The starting design was an antibody Fv, a paired heavy variable domain (VH) and light variable domain (VL), placed against an ArsR family transcriptional regulator from Pseudomonadota. Proteins of this family are bacterial regulators that bind DNA, and the sequence used here may be one domain of the full protein. Residues are numbered sequentially along each chain shown.

Target sequence: MKNIENLYKSASKAETKLKSLANSNRLMLLCLLQDAPKDVSSLVTASGLSQSVVSQHLAKLKEADVVTADKEGKSIIYKITDPVTLSILSSLYLAYCYPN

Starting design: VH: QVQLVQSGAEVKKPGSSVKVSCKASGYSFSSSSVHWVRQAPGQGLEWIGYIFPRRSYTEYNQKFKDKATITADESTNTAYMELSSLRSEDTAVYYCARSFLGLNYWGQGTLVTVSS VL: DIQMTQSPSTLSASVGDRVTITCSASSSVYYLHWYQQKPGKAPKLLIYTYNILQSGVPARFSGSGSGTEFTLTISSLQPDDFATYYCHQSYGSSYTFGQGTKVEVK

The two are predicted to dock like this:
Amino acid sequence: MKNIENLYKSASKAETKLKSLANSNRLMLLCLLQDAPKDVSSLVTASGLSQSVVSQHLAKLKEADVVTADKEGKSIIYKITDPVTLSILSSLYLAYCYPN
Amino acid sequence: QVQLVQSGAEVKKPGSSVKVSCKASGYSFSSSSVHWVRQAPGQGLEWIGYIFPRRSYTEYNQKFKDKATITADESTNTAYMELSSLRSEDTAVYYCARSFLGLNYWGQGTLVTVSS
Amino acid sequence: DIQMTQSPSTLSASVGDRVTITCSASSSVYYLHWYQQKPGKAPKLLIYTYNILQSGVPARFSGSGSGTEFTLTISSLQPDDFATYYCHQSYGSSYTFGQGTKVEVK
């Protein structure tokens, strides 16, 4: 049935999205990006991760349609463009940022 | 519940400095940025800068880069903003605010009055 | 720096009115937020990321717009809504507030 095929496609997209978020370093980068767009240099400085590790994680987030990269002058600026990711981040912070 | 509690009002002379504190509770202080915003009497809001406490990463409004110094102490969950070389036009209420998907929690404000 | 211009600066309205406030940016913004402030109090976040309501904000508030032009709408003004409203953009180290729009009793 076509409705069953659409359900599996939707679940696969959701799975890809959740897998892209299932990493502490990627979640930290997203917390930095939810404040404002940033280039790789700024993310390296703020996160303390190496440039190669930051770039690798950004590539995974971009592949999952979580972030986009835009050229501004000579810099590449990353930003979160996915409303679902913003909602997940909000929920994760409510659950883990407000300890009893 | 999230709270940001700021230090009390200050009256200062021109040329002096002031350090405003912002004690956070009810959330993971190290994983959210703290912003500083001022409001002069009868005026709008003006962004000063922020700190992301985990790495002491700061960004400043260019206007305040030589005026303000933002720091954080993770052991006390407290952010600080120091203003140097105070002038009468620095008279304002200074707010700290937690940023996560916008400035979603604000301190009560600290009035700094600079008068000769 | 991105300059944010709000229109109007002051708006007189009655309870029940539909209120529209606009915010124009000098260049494309990335994150745009809306705040409400009452006299003697800290600002309160209403809407983040163009059109997402903060938890606890009444459904009569809505946001729209993209690029350089943004709108805050109050569908039916209530007595609690008389206040000053600010737009706020964030882009790198360029965080800018609009100058504010005061919504007052007609």

The structures described here were computed, and each change in binding was judged by a prediction model's score for the interface, with no laboratory measurement behind either.

In the starting model, the antibody sat over a mostly helical surface of the target, with a strand edge to one side. The third heavy-chain loop, CDR-H3, lay at the center. There VH Phe100 packed on target Gln34, Leu89 and Tyr93, while VH Leu101 packed on Leu86 and Ser90 and made a backbone hydrogen bond to Gln34. VH Ser33 and Ser99 both hydrogen-bonded to target Asp35. CDR-H2 reached Leu32 through Phe52, Lys38 through Tyr50, and the stretch from Thr45 to Gly48 through Arg55 and Tyr57. The light chain covered the other flank, where Tyr30, Tyr31, Tyr91 and Tyr95 met a patch including Asp35, Ala36, Pro37, Glu72 and Lys79. The site was therefore mixed: a greasy helical groove, with acidic and basic residues close by.

Trial 1 combined two VH changes, Tyr27Gly in CDR-H1 and Arg98Tyr in CDR-H3. The pair made no real difference by the score, and the starting design remained the current lead. Tyr27 had only grazed target Cys97, and Gly27 lay just as loosely near Cys97, Tyr98 and Pro99. Arg98 had been close to Tyr93 and Cys97 without firm contact, and its tyrosine replacement stayed near Tyr93 alone. Side chains that contribute little can probably be exchanged at little cost.

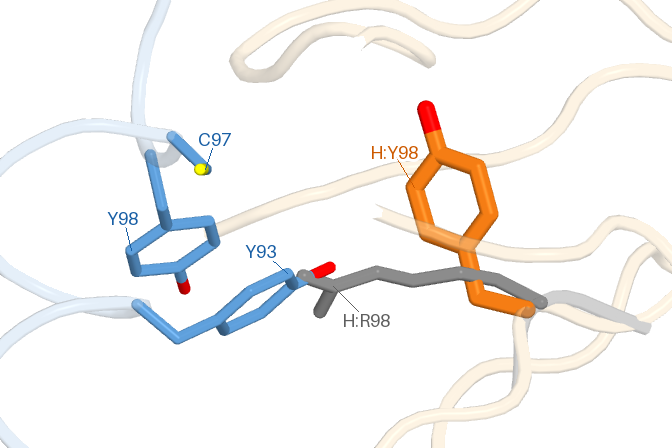
VH Arg98Tyr near target Tyr93, Cys97 and Tyr98, with the old side chain gray, the new one orange and the target's residues blue. Dashes in these pictures mark polar contacts in a single prediction; only those that persist from model to model count as bonds in the text.

Trial 2 changed two neighbors in CDR-H3, VH Arg98Asp and Phe100Tyr. The result ranked far worse than the current lead, which was kept. Phe100 had been packed on target Gln34, Leu89 and Tyr93, but the variant gave no trustworthy placement, so its new contacts could not be read. A hydroxyl group may have been unwelcome in that greasy pocket, though the new negative charge at position 98 could equally have been to blame.

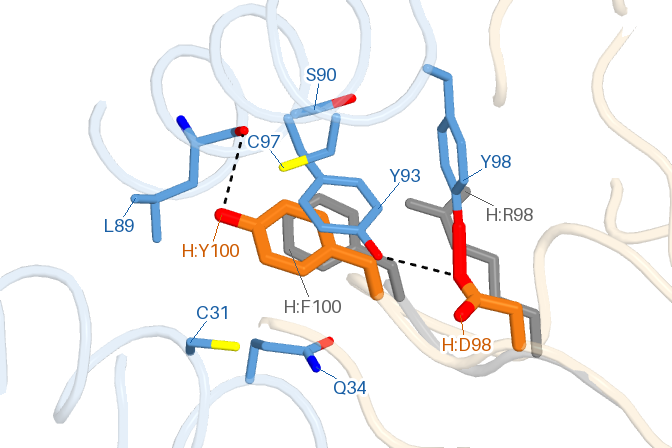
VH Arg98Asp and Phe100Tyr, drawn with target residues including Gln34, Leu89, Ser90 and Tyr93.

Trial 3 joined VH Ser33Phe in CDR-H1 to VL Gly92Ile in CDR-L3. Together they were superior by the score, and the double variant became the current lead. Ser33 had offered a single hydrogen bond to target Asp35, whereas Phe33 packed across Leu32, Asp35 and Lys38. VL Gly92 had made only slight contact with Ala36 and Pro37, and Ile92 formed a backbone-to-backbone hydrogen bond with Pro37. Elsewhere, VH Tyr27 now packed on Tyr93, Arg98 hydrogen-bonded to Tyr93, and the Arg55 side chain reached the backbone of Thr45. Larger side chains probably covered more of the surface, but the trial could not divide the credit.

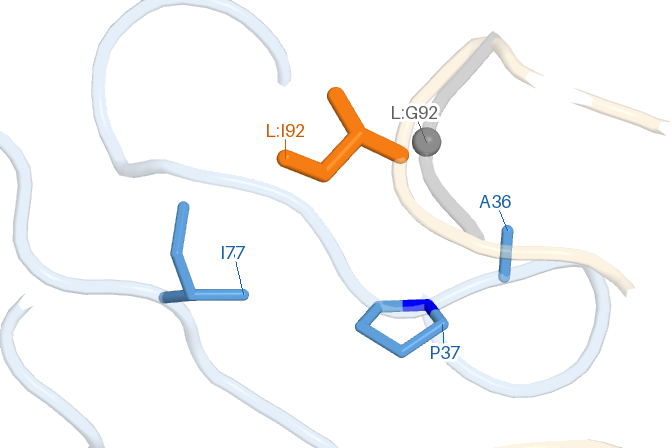
VL Gly92Ile beside target Ala36, Pro37 and Ile77.

Trial 4 paired VH Arg55Thr in CDR-H2 with VH Phe100Arg in CDR-H3. It ranked about level with the current lead, which stayed in place. Thr55 hydrogen-bonded to the backbone of target Ala46 and packed on Ala46 and Ser47, a fair exchange for Arg55's contacts with Thr45 and Gly48. Arg100, by contrast, lost the packing of Phe100 and only skimmed Gln34, Ser90 and Tyr93. New contacts from VH Leu101 to Gln34 and from VL Tyr95 to Lys38 may have offset that loss, but the contacts do not fully explain the even result.

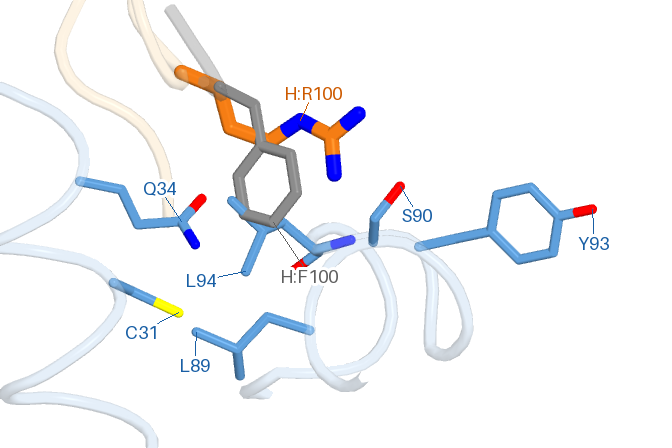
VH Phe100Arg among target residues including Gln34, Leu89, Ser90 and Tyr93.

Trial 5 took VH Tyr27Val in CDR-H1 together with VL Tyr91Arg in CDR-L3. Neither gain nor loss was predicted, and the current lead was unchanged. Val27 packed on target Tyr98 where Tyr27 had packed on Tyr93. Tyr91 had packed on and hydrogen-bonded to Glu72, and Arg91 replaced both contacts with a salt bridge to the same residue. Opposite charges suit each other, but several VH contacts also disappeared, including those of Arg54 with Met28 and Arg55 with Gly48, which may be why no advantage appeared.

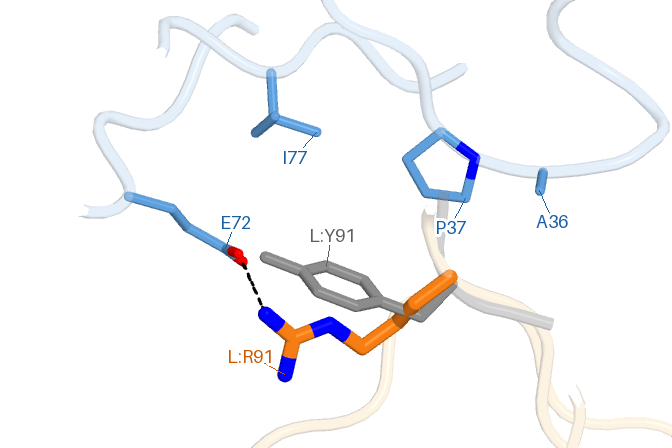
VL Tyr91Arg facing target Glu72, with Ala36, Pro37 and Ile77 also drawn.

Trial 6 altered adjacent CDR-H3 residues, VH Ser99Arg and Phe100Ile. The pair was predicted to destabilize the complex, and it was set aside. Arg99 formed a salt bridge with target Asp35 and hydrogen-bonded to its backbone, more than Ser99 had managed. Ile100, however, kept only Tyr93 of the four residues Phe100 had packed on, giving up Gln34, Leu89 and Ser90. The smaller, non-aromatic side chain probably filled the groove less well, although the two changes were not tested apart.

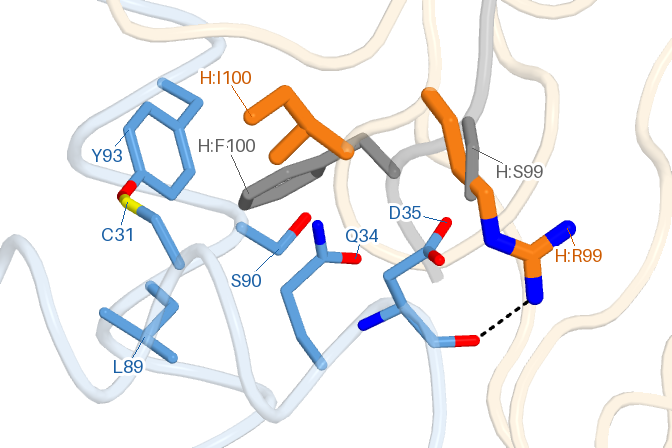
VH Ser99Arg and Phe100Ile, with target residues including Gln34, Asp35, Leu89 and Tyr93.

Trial 7 introduced two arginines, VH Tyr27Arg in CDR-H1 and VL Tyr95Arg in CDR-L3. By the score the variant matched the current lead, so nothing was carried forward. Arg27 gave up Tyr27's packing on target Tyr93 and lay loosely by Cys97 and Pro99. Tyr95 had hydrogen-bonded to Asp35 and packed on Asp35 and Ala36, while Arg95 made a salt bridge with Asp35 but also sat close to Lys38. Attraction to one residue may have been balanced by repulsion from the other.

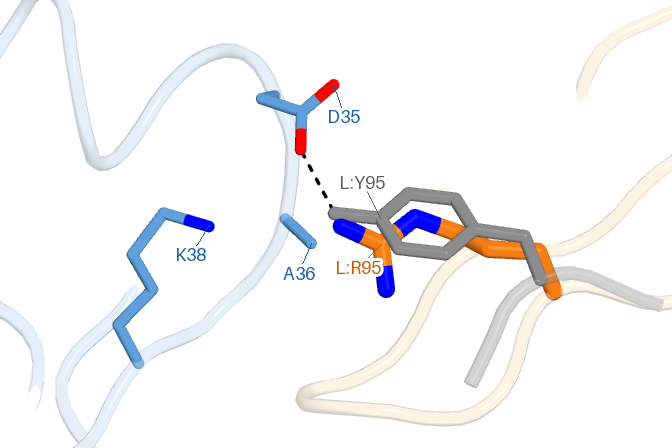
VL Tyr95Arg between target Asp35 and Lys38, with Ala36 also drawn.

Trial 8 made one change, VH Ser99Lys in CDR-H3. It was predicted to stabilize the complex and became the current lead, on top of Phe33 and Ile92. Ser99 had used its side chain to hydrogen-bond to target Asp35 and its backbone to bond to Gln34. Lys99 gave up the Gln34 bond but formed a salt bridge with Asp35 and a hydrogen bond to that residue's backbone. Some contacts were lost elsewhere, including Tyr27's packing on Tyr93, while VH Phe52 gained packing on Met28. A positive charge facing an aspartate is the likeliest reason for the improvement.

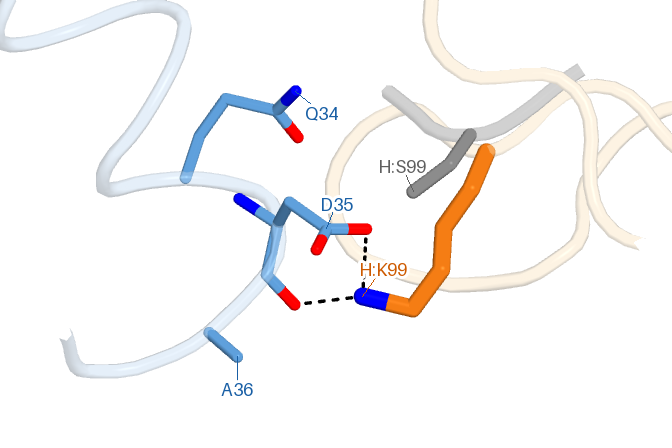
VH Ser99Lys beside target Asp35, with Gln34 and Ala36 also drawn.

Trial 9 combined VH Phe100Gly in CDR-H3 with VL Tyr30Phe in CDR-L1. This variant was expected to hurt binding badly, and the current lead stood. Phe100 had packed on target Gln34, Leu89, Ser90 and Tyr93, and VL Tyr30 on Pro37 and Lys79. The model could not place the variant reliably, so no new contacts can be described. Glycine has no side chain to fill the groove, which makes it the natural suspect, but the pairing leaves that unproven.

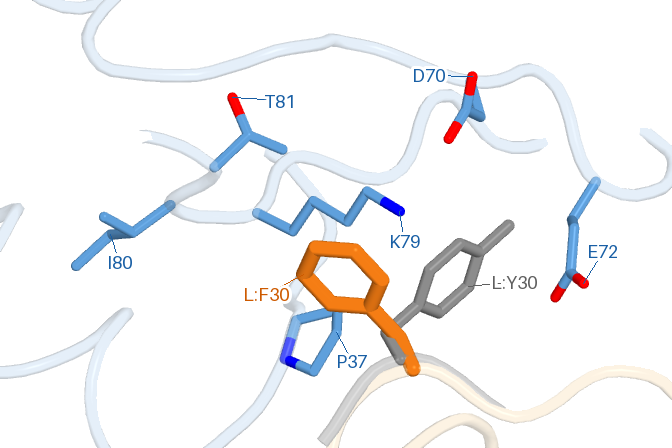
VL Tyr30Phe laid onto the earlier design's pose, near target Pro37, Glu72, Lys79 and Ile80.

Trial 10 set VH Phe33Asp in CDR-H1 alongside VL Tyr31Phe in CDR-L1. It ranked far below the current lead and was dropped. Phe33 had packed on target Leu32, Asp35 and Lys38, and the VL Tyr31 side chain had hydrogen-bonded to the backbone of Ile80. No dependable pose emerged for the variant. Asp33 would bring a negative charge toward Asp35, a plausible source of trouble, but this trial alone could not separate it from the lost hydroxyl on the light chain.

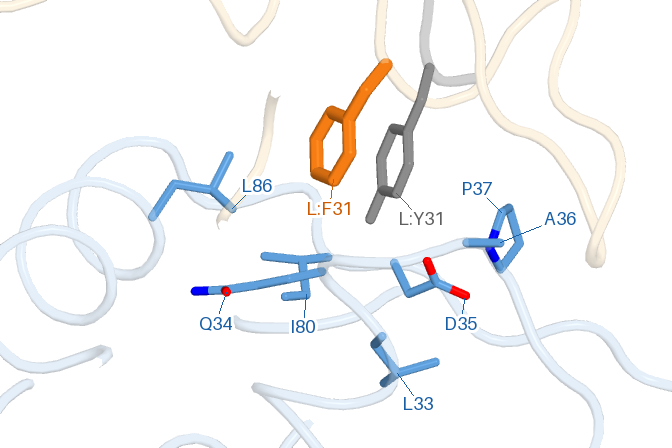
VL Tyr31Phe, with target residues including Leu33, Asp35, Ile80 and Leu86.

Trial 11 tested VH Ser28Pro in CDR-H1 by itself. The score barely registered it, and the current lead was retained. Ser28 had packed on target Cys97 and shared a backbone-to-backbone hydrogen bond with it. Pro28 lost that bond but packed on both Tyr96 and Cys97, and the extra packing may have made up the difference.

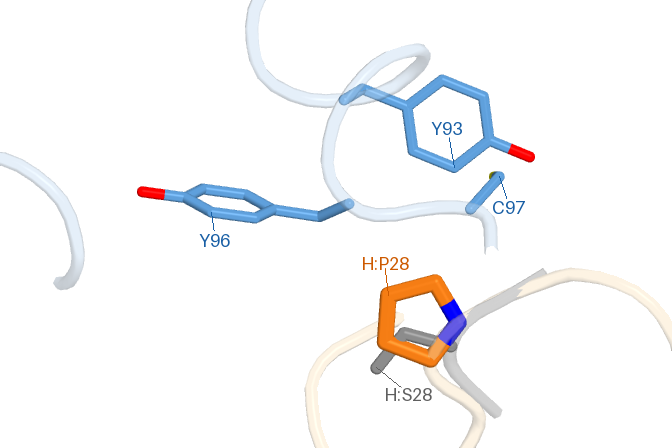
VH Ser28Pro next to target Tyr93, Tyr96 and Cys97.

Trial 12 brought together VH Phe33Lys in CDR-H1 and VH Leu101Met in CDR-H3. The complex was predicted to be strongly destabilized, and the changes were not kept. Phe33 had packed on target Leu32, Asp35 and Lys38, while Leu101 had packed on Gln34 and bonded to it through its backbone. With no credible pose, the new contacts are unknown. Lys33 would have had target Lys38 nearby, and like charges repel, but the part played by Met101 remains open.

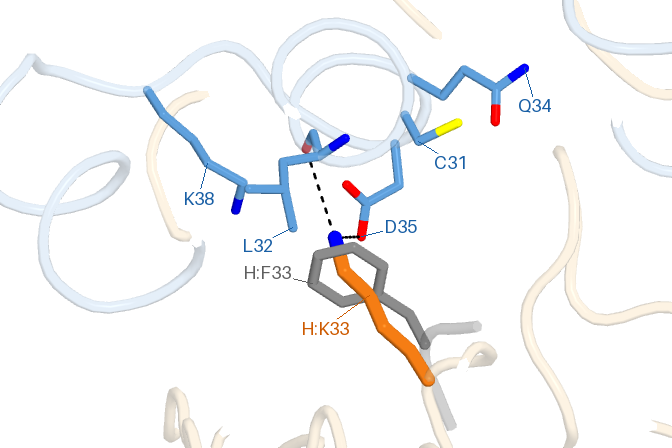
VH Phe33Lys near target Leu32, Gln34, Asp35 and Lys38.

Trial 13 changed two CDR-L3 residues, VL Ser90Phe and Ile92His. The variant was greatly inferior by the score, leaving the current lead as it was. Phe90 packed on target Ala36 and Pro37, which Ser90 had only brushed, and His92 kept Ile77 but lost Lys38. Across the interface, VH Phe33 lost its packing on Lys38, and both Phe52 and Arg54 lost Met28. The bulk of Phe90 may have disturbed the fit of the heavy chain, since the local contacts alone do not account for so large a drop.

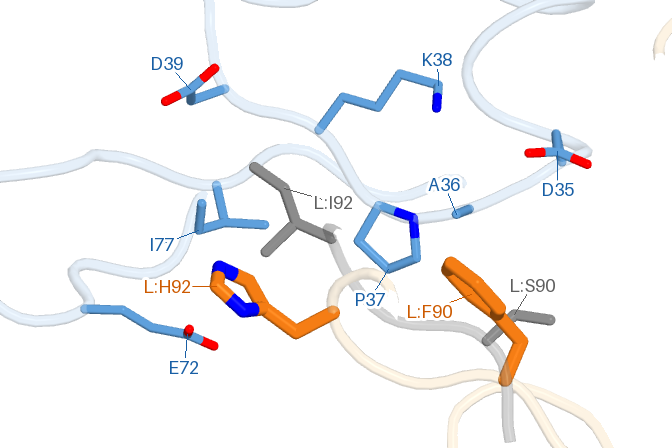
VL Ser90Phe and Ile92His, with target residues including Ala36, Pro37, Lys38 and Ile77.

Trial 14 made the single change VH Phe33Glu in CDR-H1. It ranked far worse, and the current lead was kept. Phe33's packing on target Leu32, Asp35 and Lys38 was at stake, and the model found no convincing pose without it. With nothing else altered, the predicted loss belongs to this substitution. A negative charge near Asp35, in place of a greasy ring, is the probable cause.

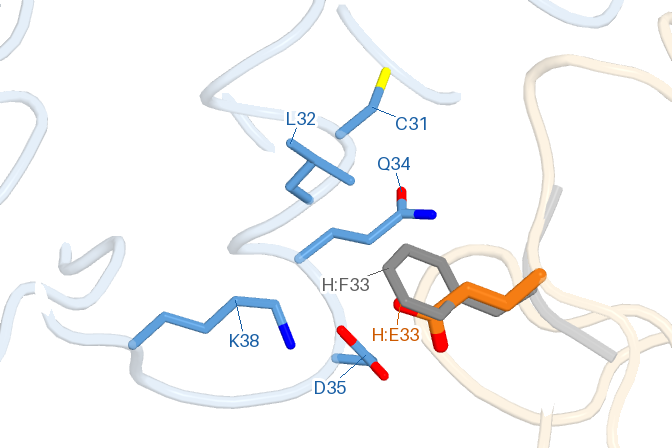
VH Phe33Glu near target Leu32, Gln34, Asp35 and Lys38.

Trial 15 coupled VH Ser28Ile in CDR-H1 with VH Phe100Gly in CDR-H3. A large loss was predicted, and neither change went forward. Ser28 had held target Cys97, and Phe100 had packed on Gln34, Leu89, Ser90 and Tyr93, but the variant had no reliable pose to compare. Removing the large ring at position 100 probably mattered, as position 28 had accepted proline without penalty, yet isoleucine there was never tested alone.

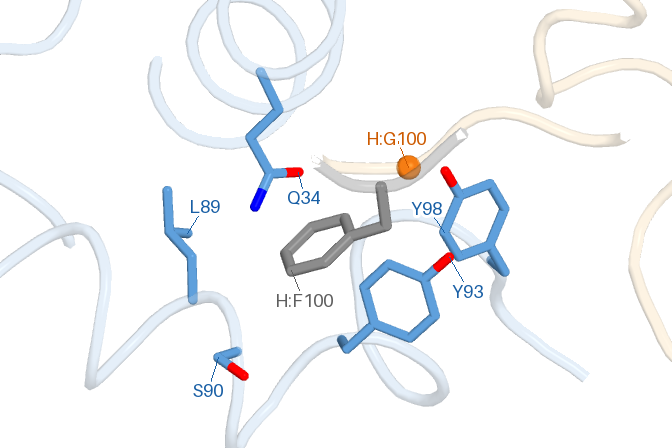
VH Phe100Gly among target Gln34, Leu89, Ser90, Tyr93 and Tyr98.

Trial 16 matched VH Phe52Asn in CDR-H2 with VL Tyr31His in CDR-L1. It too was expected to hurt severely, and the current lead held. Phe52 had packed on target Met28 and Leu32, and VL Tyr31 had hydrogen-bonded to the backbone of Ile80. The variant's pose was too uncertain to interpret. A polar asparagine suits two greasy neighbors poorly, though His31 may have shared in the loss.

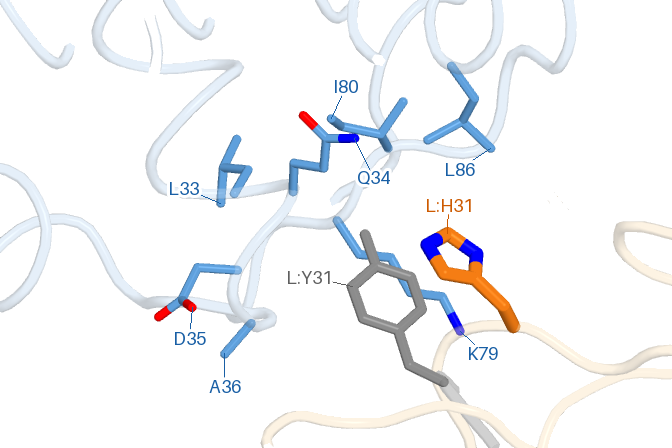
VL Tyr31His, with target residues including Leu33, Asp35, Ile80 and Leu86.

Trial 17 joined VH Arg54Tyr in CDR-H2 to VL Tyr31Phe in CDR-L1. The pair ranked better and became the current lead. Arg54 had packed on target Met28, and Tyr54 covered both Met28 and Ser47. Phe31 gave up the hydrogen bond to the backbone of Ile80 but packed on Leu86, while the side chain of neighboring VL Tyr30 took up a bond to that same backbone. Extra aromatic packing probably helped, in shares that cannot be assigned. Because Phe31 was accepted here, Asp33 looks the likelier culprit in trial 10.

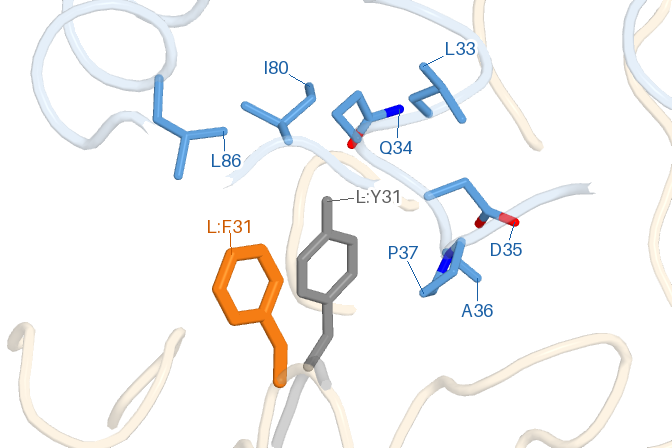
VL Tyr31Phe, with target residues including Leu33, Asp35, Ile80 and Leu86.

That lead was the overall best. It carried VH Ser33Phe, Arg54Tyr and Ser99Lys with VL Tyr31Phe and Gly92Ile, and it was predicted to be far better than the starting design.

Final design: VH: QVQLVQSGAEVKKPGSSVKVSCKASGYSFSSSFVHWVRQAPGQGLEWIGYIFPYRSYTEYNQKFKDKATITADESTNTAYMELSSLRSEDTAVYYCARKFLGLNYWGQGTLVTVSS VL: DIQMTQSPSTLSASVGDRVTITCSASSSVYFLHWYQQKPGKAPKLLIYTYNILQSGVPARFSGSGSGTEFTLTISSLQPDDFATYYCHQSYISSYTFGQGTKVEVK

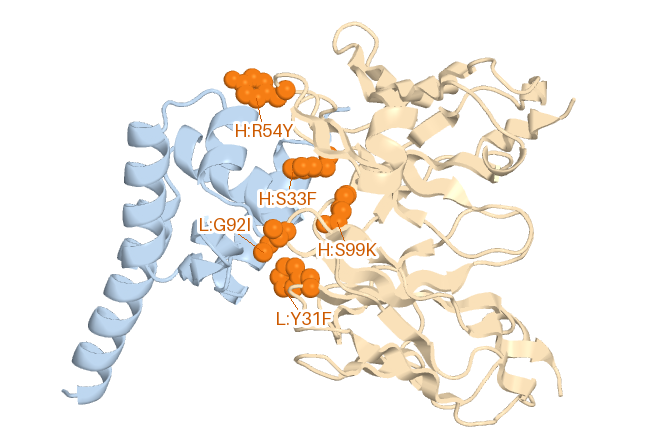
The whole final complex, with the target pale blue, the binder pale orange and the side chains that differ from the start shown as orange spheres.

Taken together, the predictions favored a binder that fills the target's helical groove with large, mostly aromatic side chains and places positive charge against its acidic residues. VH position 33 carried much of the interface. Phenylalanine there covered target Leu32, Asp35 and Lys38, glutamate alone was predicted to be very harmful, and aspartate and lysine both appeared in pairs that failed badly. VH position 100 also favored phenylalanine, against Gln34, Leu89, Ser90 and Tyr93. Glycine, tyrosine and isoleucine all sat in losing pairs, although arginine, also in a pair, cost nothing by the score. VH position 52, near Met28 and Leu32, probably wants a greasy side chain, but the evidence is one paired trial.

At VH position 99, lysine opposite target Asp35 was the clearest single gain. Arginine made similar contacts but was tested only beside Ile100, so its own worth is unknown. On the light chain, arginine at positions 91 and 95 could replace tyrosine by pairing with Glu72 or Asp35, though without a predicted advantage. Tyr54 on the heavy chain, and Phe31 and Ile92 on the light chain, belonged to winning pairs and are reasonable choices whose separate effects are unsettled. VH position 27 was forgiving, as glycine, valine and arginine all passed without a predicted loss, and position 28 accepted proline. The main things to avoid are negative charge at VH position 33, loss of the large side chain at position 100 and, more tentatively, a bulky residue at VL position 90.